Side-chain replacements in a nanobody against a Sel1 repeat protein

The target is a Sel1 domain protein repeat-containing protein from Desulfatibacillum, possibly a single domain of it.

Target sequence: MKNPHYMYAQAFRSYKNLAAQGHPEAQRLLGMMYENGQGVPKNYLEASRWYEKAASAGDMGGVVRLGLLHANGRGIPKNFVEGCKLFLIAKDMGYPNAQALLDQLTPKMTAEEVAEANALAEEWAPAAQE

Starting nanobody, numbered sequentially along the chain: QVQLQESGGGLVQAGGSLRLSCAASGSISSNNIMGWYRQAPGKEREFVAGINSEGNTVYADSVKGRFTISRDNAKNTVYLQMNSLKPEDTAVYYCAVKDSDSLLDLFDEEPPGAYWGQGTQVTVSS

Computed backbone of the complex, before any changes:
């Protein structure tokens, strides 16, 4: 069986190239490599930037993973409203565990914060899609 | 460093029940999260249920109301009671443990820094 670190280095190069070309799935996967330190040193801030690009392009996994970084405050300031907004967007996109994510987060929020997240989620739209 | 041993899988008819167990041994923080995941043939691994050291739980929407996760902190053991089983529940079930205070971390299909069991087969026949 091949060494996982060797496989990650090859995957990182491939995803970096595809992500730079704007492929949303590659942008999400590159973000995951930064988040996990796979083929590249761990970097939550860089992960969030790639997840944001993927989310803007309508990638549901990117939306969920960006929401997790905001909700936990990893590499970026903790922001329950932004996390909740992204989980609501994921729910609308059909993420099968969106309600479970919301059920974990909303008890930590005020009613006003939840209302704000709902309003922001209703205003959200992905960038023009191809 | 951390070892996980699942048990309790098997063959069961639709509508039946199974109880899975997973014992963790080795060096783990007392403030940890434990979870169950499953992978059906040809599908990606998916989250099933999670529990933190305080007993707070979270369930995948597909199993809510049918499955119950619980834990025994003294034994570092997590359980999954699976009721009203459906053929769609057929999969290899994996347990995981991670040093974390956030159940949100379990929604990553491959949580970083998690330890995994070898899996136990659950097969639900019509």
């Amino acid at each position: 069986m091949k060494n996982p670190h060797y496989m990650y280095a090859q995957a990182f190069r491939s995803y970096k190239n595809l992500a730079a070309q704007g492929h949303p799935e590659a942008q999400r996967l590159l973000g995951m490599m930064y988040e996990n330190g796979q083929g590249v040193p761990k970097n939550y801030l860089e992960a969030s930037r790639w997840y944001e690009k993927a989310a803007s392009a309508g990638d549901m996994g990117g939306v969920v993973r960006l929401g997790l970084l905001h909700a936990n405050g990893r590499g970026i300031p903790k922001n329950f409203v932004e996390g909740c907004k992204l989980f609501l967007i994921a729910k609308d996109m059909g993420y099968p565990n969106a309600q479970a994510l919301l059920d974990q987060l909303t008890p930590k929020m005020t009613a006003e914060e939840v209302a704000e997240a709902n309003a922001l989620a209703e205003e959200w739209a992905p960038a023009a899609q191809e | 460093q951390v070892q996980l041993q699942e048990s309790g899988g098997g063959l069961v008819q639709a509508g039946g029940s199974l109880r899975l167990s997973c014992a963790a041994s080795g060096s783990i923080s007392s403030n940890n999260i434990m979870g169950w995941y499953r992978q059906a043939p040809g599908k990606e691994r998916e989250f099933v249920a999670g529990i933190n050291s305080e007993g707070n739980t979270v369930y995948a929407d597909s199993v809510k109301g049918r499955f119950t996760i619980s834990r025994d902190n003294a034994k570092n053991t997590v359980y999954l009671q699976m009721n009203s089983l459906k053929p769609e529940d057929t999969a290899v079930y994996y347990c995981a443990v991670k040093d974390s205070d956030s159940l949100l971390d379990l929604f990553d299909e491959e949580p970083p820094g998690a330890y995994w069991g070898q899996g136990t087969q659950v097969t639900v026949s019509s």

All structures and changes in binding described here are computed, and none is measured.

1. The first mutant carries S102Q, F107R and D108T in CDR3. In the starting design, S102 hydrogen-bonds to target N72, F107 rests against target N97, A100 and L101, and D108 forms a salt bridge with target R65 while lying near the like-charged target E35. Together the replacements are predicted to reduce affinity greatly, so the start remains the template, the best design so far. No reliable pose emerges. Putting a charge on a largely nonpolar patch and removing a salt bridge may both be costly.

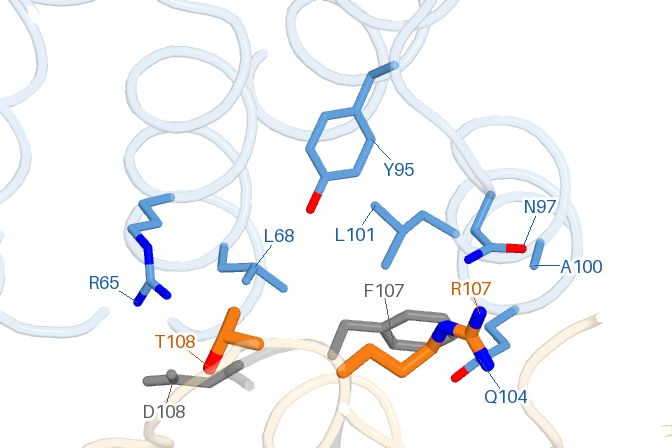
F107R and D108T near target R65, N97, A100 and L101, with old side chains gray, new ones orange and target residues blue. In every panel, a dashed line is a polar contact in that particular model; some don't hold up in repeat predictions, and the text doesn't count them.

2. S102L and L104M alter the CDR3 serine that bonds to target N72 and the leucine that lies against target Q104. The model suggests that they severely hinder recognition, and they are dropped. The mutant cannot be placed with confidence. Leucine lacks the serine hydroxyl, and flexible methionine may fit less snugly than leucine.

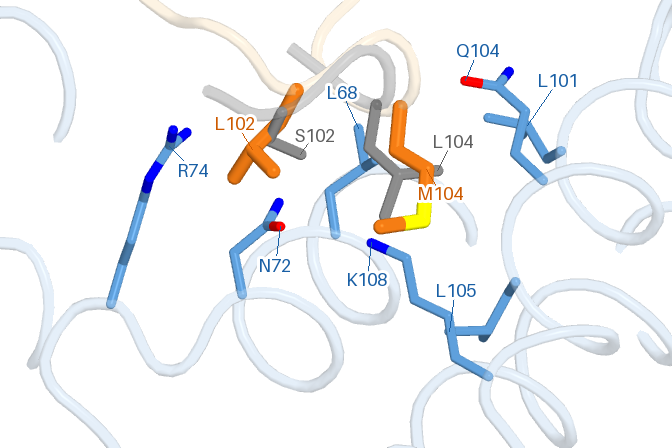
L104M and S102L with target N72, L101 and Q104.

3. S102T, D105G and D108S change the binder's partners for target N72, R74 and R65. D105 both hydrogen-bonds to target N72 and pairs with target R74. This mutant is expected to bind far more loosely than the template, and its position is unresolved. Threonine keeps a hydroxyl, but the loop gives up carboxylates facing the target arginines, a plausible cause.

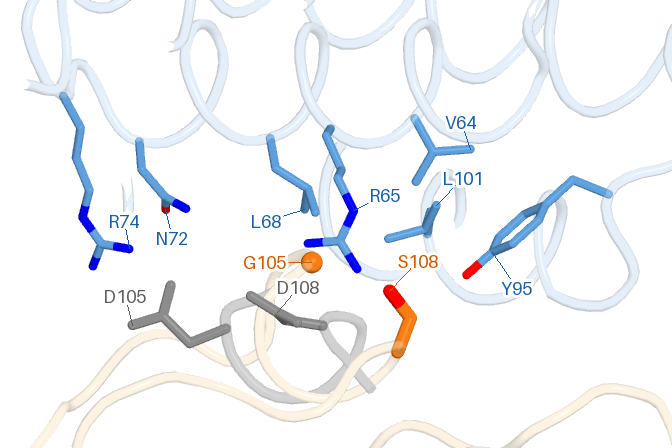
D108S and D105G, laid onto the template's pose, with target R65, N72 and R74.

4. Y59L, D105K and P112W replace a CDR2 tyrosine that grazes target A100, the aspartate paired with target R74, and a CDR3 proline that brushes target N36. Predicted engagement is much reduced relative to the template, with no dependable pose. Lysine would turn attraction to target R74 into repulsion, although the bulky tryptophan could also interfere.

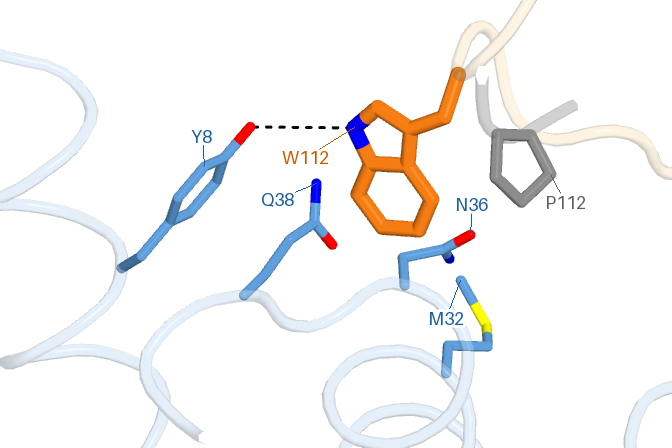
P112W with target M32, N36 and Q38.

5. Y59A and D105R again alter the light contact with target A100 and the bonds to target N72 and R74. The likely result is much worse binding, and the model settles on no clear arrangement. As with lysine, a positive side chain facing target R74 is the natural suspect.

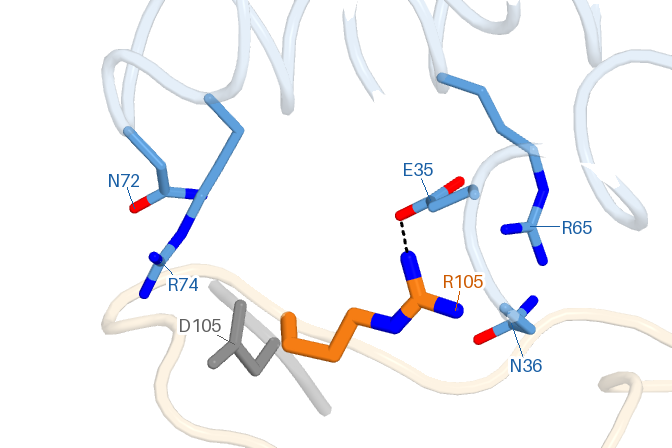
D105R with target R65, N72 and R74.

6. T57V, F107W and D108E change a CDR2 threonine at the edge of target Q104, the phenylalanine on target A100 and L101, and the aspartate paired with target R65. By prediction, they leave the binder holding the target far less tightly. The pose is uncertain. Aromatic character and charge both survive, so the larger side chains at 107 and 108 may simply not fit.

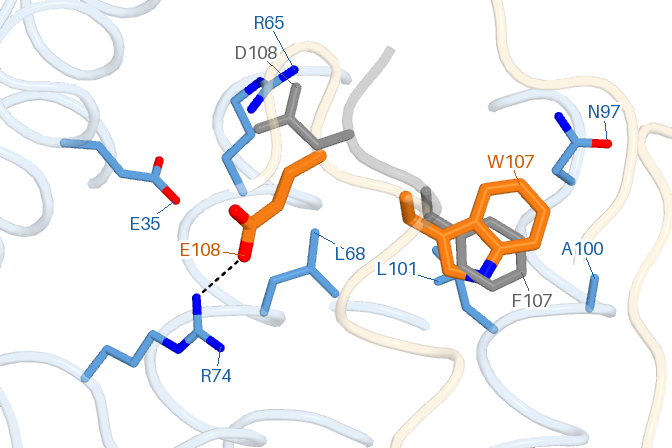
F107W and D108E with target R65, N97, A100 and L101.

7. L103I and D105E are conservative replacements of a leucine lying against target Q104 and the aspartate bonded to target N72 and R74. In the modelled complex the pair reduces affinity, though less severely than the preceding mutants, and the template stands. Again no trustworthy pose results. Keeping the negative charge may soften the loss, while the altered reach or branching may disturb the fit.

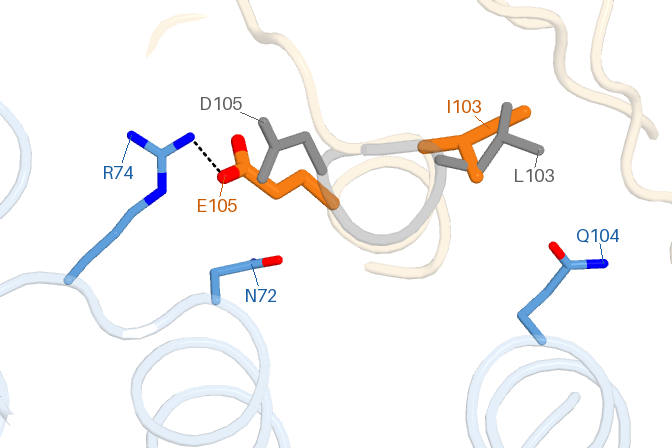
D105E and L103I with target N72, R74 and Q104.

8. T57R, L104Q and F107H replace binder residues that skim target Q104, press against it, and cover the target patch around L101, respectively. The model suggests that recognition is strongly hindered and offers no firm placement. Making both 104 and 107 more polar probably weakens the loop's hydrophobic face.

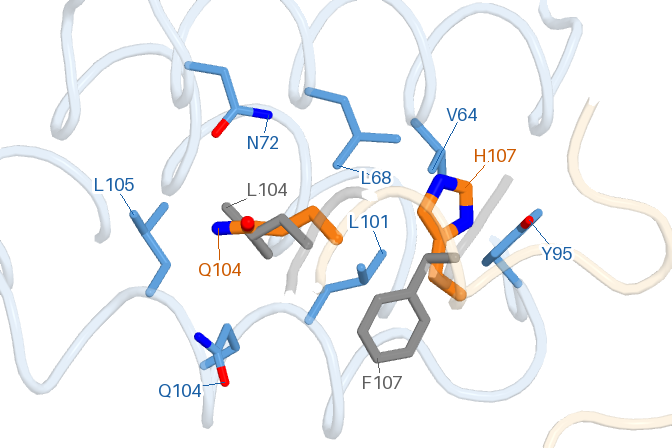
L104Q and F107H with target L68, Y95, L101 and Q104.

9. Y59L, D99E and F107L change the tyrosine grazing target A100, a CDR3 aspartate with no stable contact, and the phenylalanine on target N97, A100 and L101. The mutant is predicted to bind far more tightly and becomes the template. The pose shifts. L107 retains the packing and adds backbone hydrogen bonds to target Y95 and N97, while L59 and E99 make no lasting contact. Binder S100 now bonds to target R74, L104 reaches target L101, and D108 lies against target R65 and away from target E35. Binder D61 loses its backbone bond to target N97. The smaller leucine may let the loop seat more closely, but its effect is not isolated.

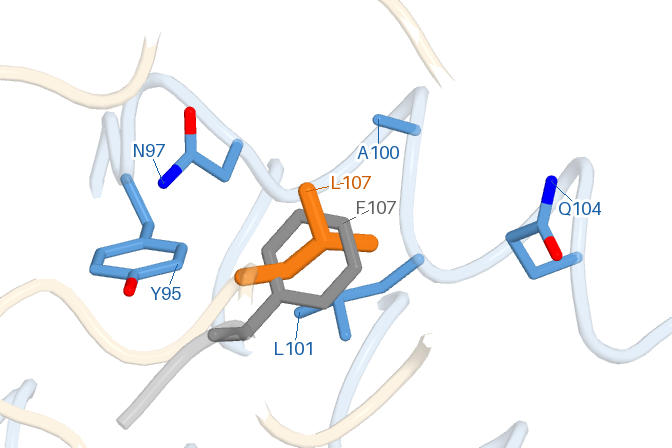
F107L with target Y95, N97, A100 and L101.

10. T57V, S102A and L103N affect the hydrogen bond from binder S102 to target N72 and the residues on the fringe of target Q104. Computed engagement falls far below that of the new template, which is kept. A102 only brushes target N72, and V57 and N103 remain peripheral. Binder L107 loses its hold on target N97, and E109 its backbone bond to target Y95. Removing the serine hydroxyl may loosen the whole loop.

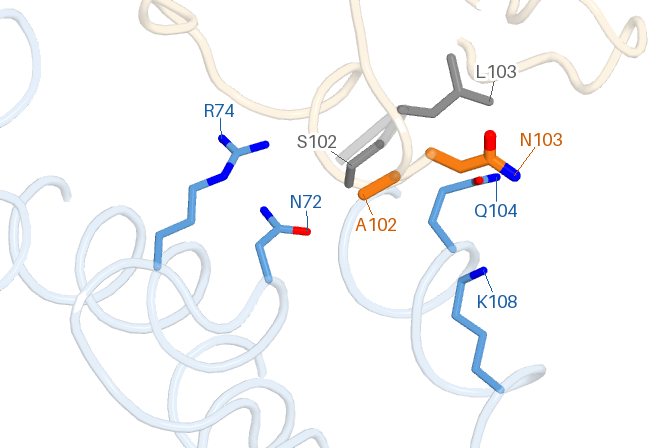
S102A and L103N with target N72, R74 and Q104.

11. V58T and E110D alter a CDR2 valine resting on target Q104 and a CDR3 glutamate that lightly touches target M32 and R65. Much worse binding is expected, and neither is retained. The new side chains keep similar contacts, and the binder even gains a backbone bond from T57 to target Q104 and a salt bridge from K64 to target D103. However, L107 parts from target N97 and D108 no longer packs against target R65, suggesting that the seating of CDR3 outweighs these gains.

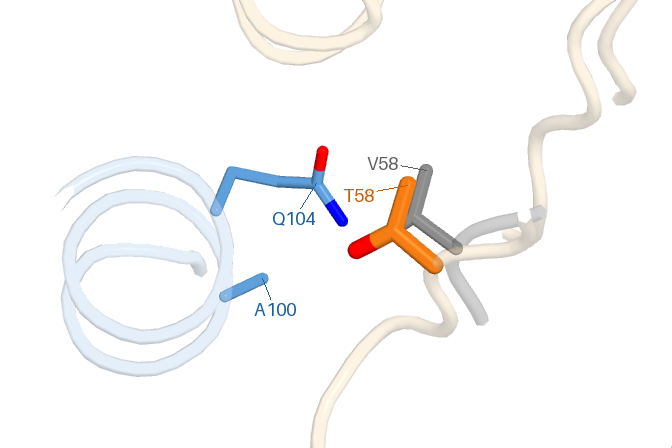
V58T with target A100 and Q104.

12. L104R and L107I replace the leucines that share target L101, the latter also bonding through its backbone to target Y95 and N97. The model has the mutant binding far less tightly, without a credible pose. Arginine brings charge to a nonpolar contact, and isoleucine, branched next to the backbone, may distort those bonds.

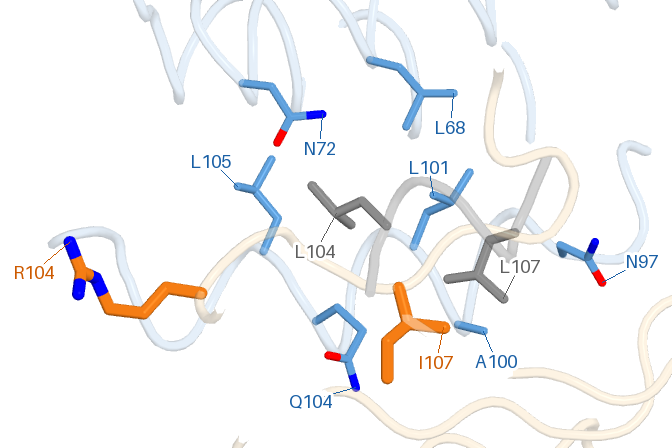
L104R and L107I, laid onto the template's pose, with target N97, A100, L101 and Q104.

13. D105S and E110D change the aspartate bonded to target N72 and R74 and the glutamate bordering target M32 and R65. The predicted effect on affinity is a large reduction, and no pose is well supported. Serine cannot form the salt bridge, but E110D also appears in mutant 11 and may share responsibility.

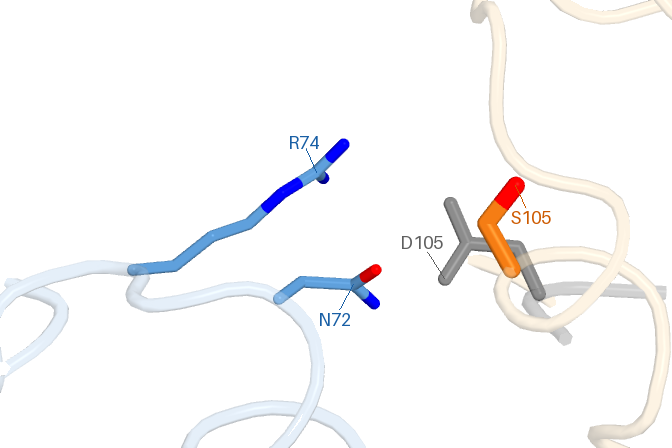
D105S with target N72 and R74.

14. S102R and L107F replace the serine bonded to target N72 and restore the original ring where leucine meets target Y95, N97, A100 and L101. The model suggests badly hindered recognition and leaves the placement in doubt. Arginine may be too large for the serine's site, and the reversion could undo the closer seating seen in mutant 9.

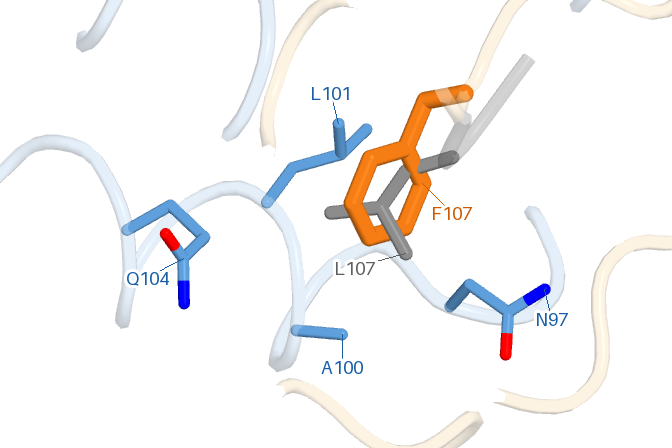
L107F with target N97, A100, L101 and Q104.

15. N31T and I33V change CDR1 residues with no persistent target contact, while E109D shortens a CDR3 glutamate that packs against target Y95 and bonds to it through the backbone. The mutant is predicted to bind more tightly and becomes the template. D109 keeps those contacts and adds a hydrogen bond to target N97, whereas T31 and V33 stay off the target. The shorter side chain may position its carboxylate better, though indirect help from CDR1 cannot be excluded.

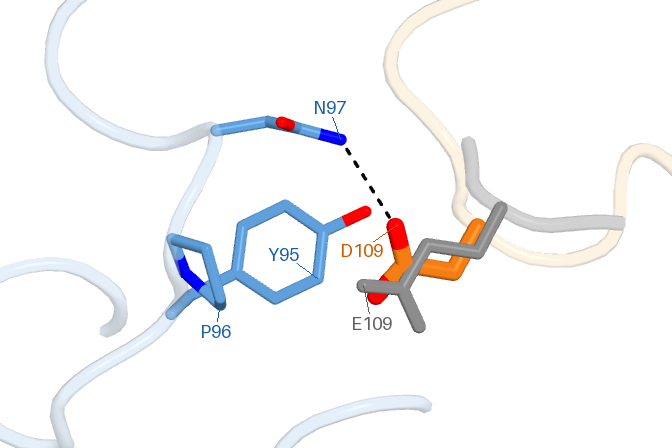
E109D with target Y95, P96 and N97.

16. N52S in CDR2 and P111L in CDR3 replace residues that make no regular contact with the target. Predicted engagement improves on the template, and both are carried forward. Neither new residue makes a stable contact, but binder T57 gains a backbone bond to target Q104 and E110 settles against target M32 and R65. Binder K98 is no longer near the like-charged target R74, and P112 leaves target E35. The effect appears indirect, perhaps because removing a proline lets the loop relax.

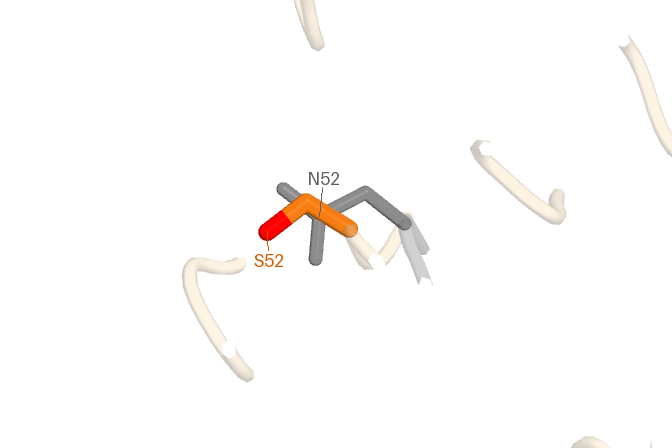
N52S, with no target residue close enough to be drawn.

17. D105N, D108P and G113A replace the aspartate paired with target R74, the aspartate that pairs with target R65 and lies against target L68, and a glycine without target contact. The likely outcome is far worse binding, so the template is unchanged. No convincing pose is found. Both salt bridges become impossible, and proline may also strain the backbone beside binder L107.

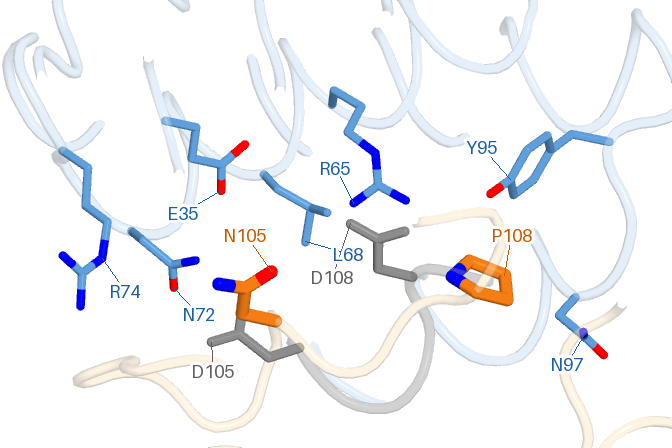
D108P and D105N with target R65, L68 and R74.

18. V58I, L107F and D109G change the valine on target Q104, the leucine on the target patch around L101, and the aspartate that now pairs with target R65 as well as holding target Y95. These are computed to leave the binder much less tightly bound, and are discarded. I58 additionally reaches target A100, but F107 lacks the backbone bond to target N97, and G109 makes no stable contact. Binder L104 also leaves target L101, and D108 leaves target L68. A bulkier residue at 107 and the missing carboxylate probably unseat the loop.

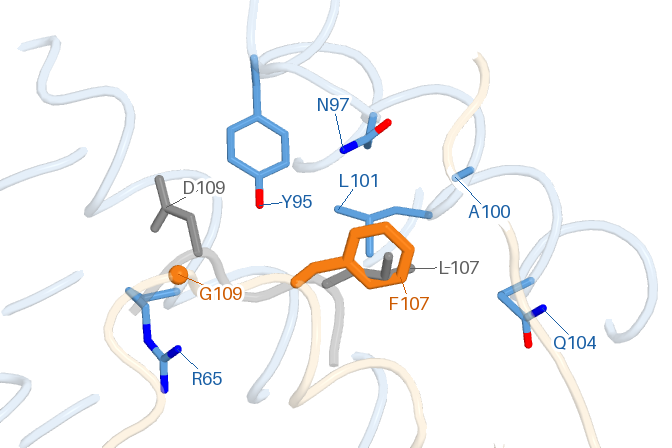
L107F and D109G with target R65, Y95, N97 and L101.

The best design overall is mutant 16, which carries N31T, I33V, N52S, Y59L, D99E, F107L, E109D and P111L. It is predicted to bind far better than the start, with a confidently modelled interface.

Final sequence: QVQLQESGGGLVQAGGSLRLSCAASGSISSTNVMGWYRQAPGKEREFVAGISSEGNTVLADSVKGRFTISRDNAKNTVYLQMNSLKPEDTAVYYCAVKESDSLLDLLDDELPGAYWGQGTQVTVSS

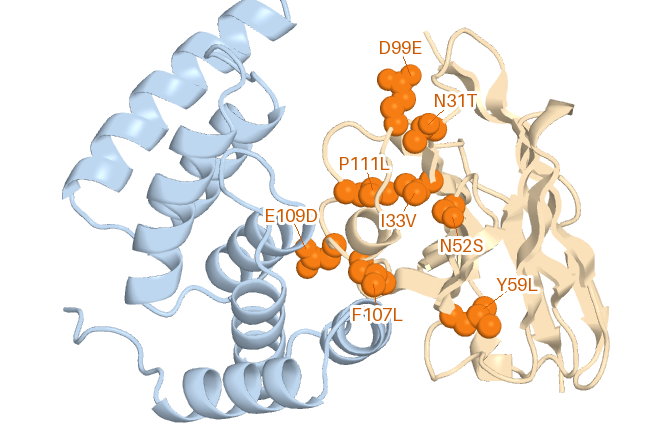
The final complex, with the target pale blue, the binder pale orange and side chains that differ from the start as orange spheres.

The predictions favor an acidic CDR3 with a compact hydrophobic center. Binder L104 and L107 cover target L101 and its neighbors, and the backbone at 107 bonds to target Y95 and N97. Binder D105 pairs with target R74, and D108 and D109 with target R65, while E110 lies against target M32 and R65. Small hydroxyl side chains at binder 100 and 102 bond to target R74 and N72. Outside CDR3, binder T57 and V58 meet target Q104, and framework K64 pairs with target D103.

The predictions disfavor positive or neutral replacements for the aspartates facing the target arginines, and even glutamate there is unpromising. They also disfavor replacing binder S102 or L104, shortening E110, and placing aromatic, polar or beta-branched residues at 107. Because every mutant combines replacements, these preferences are inferred from recurring patterns rather than established one residue at a time.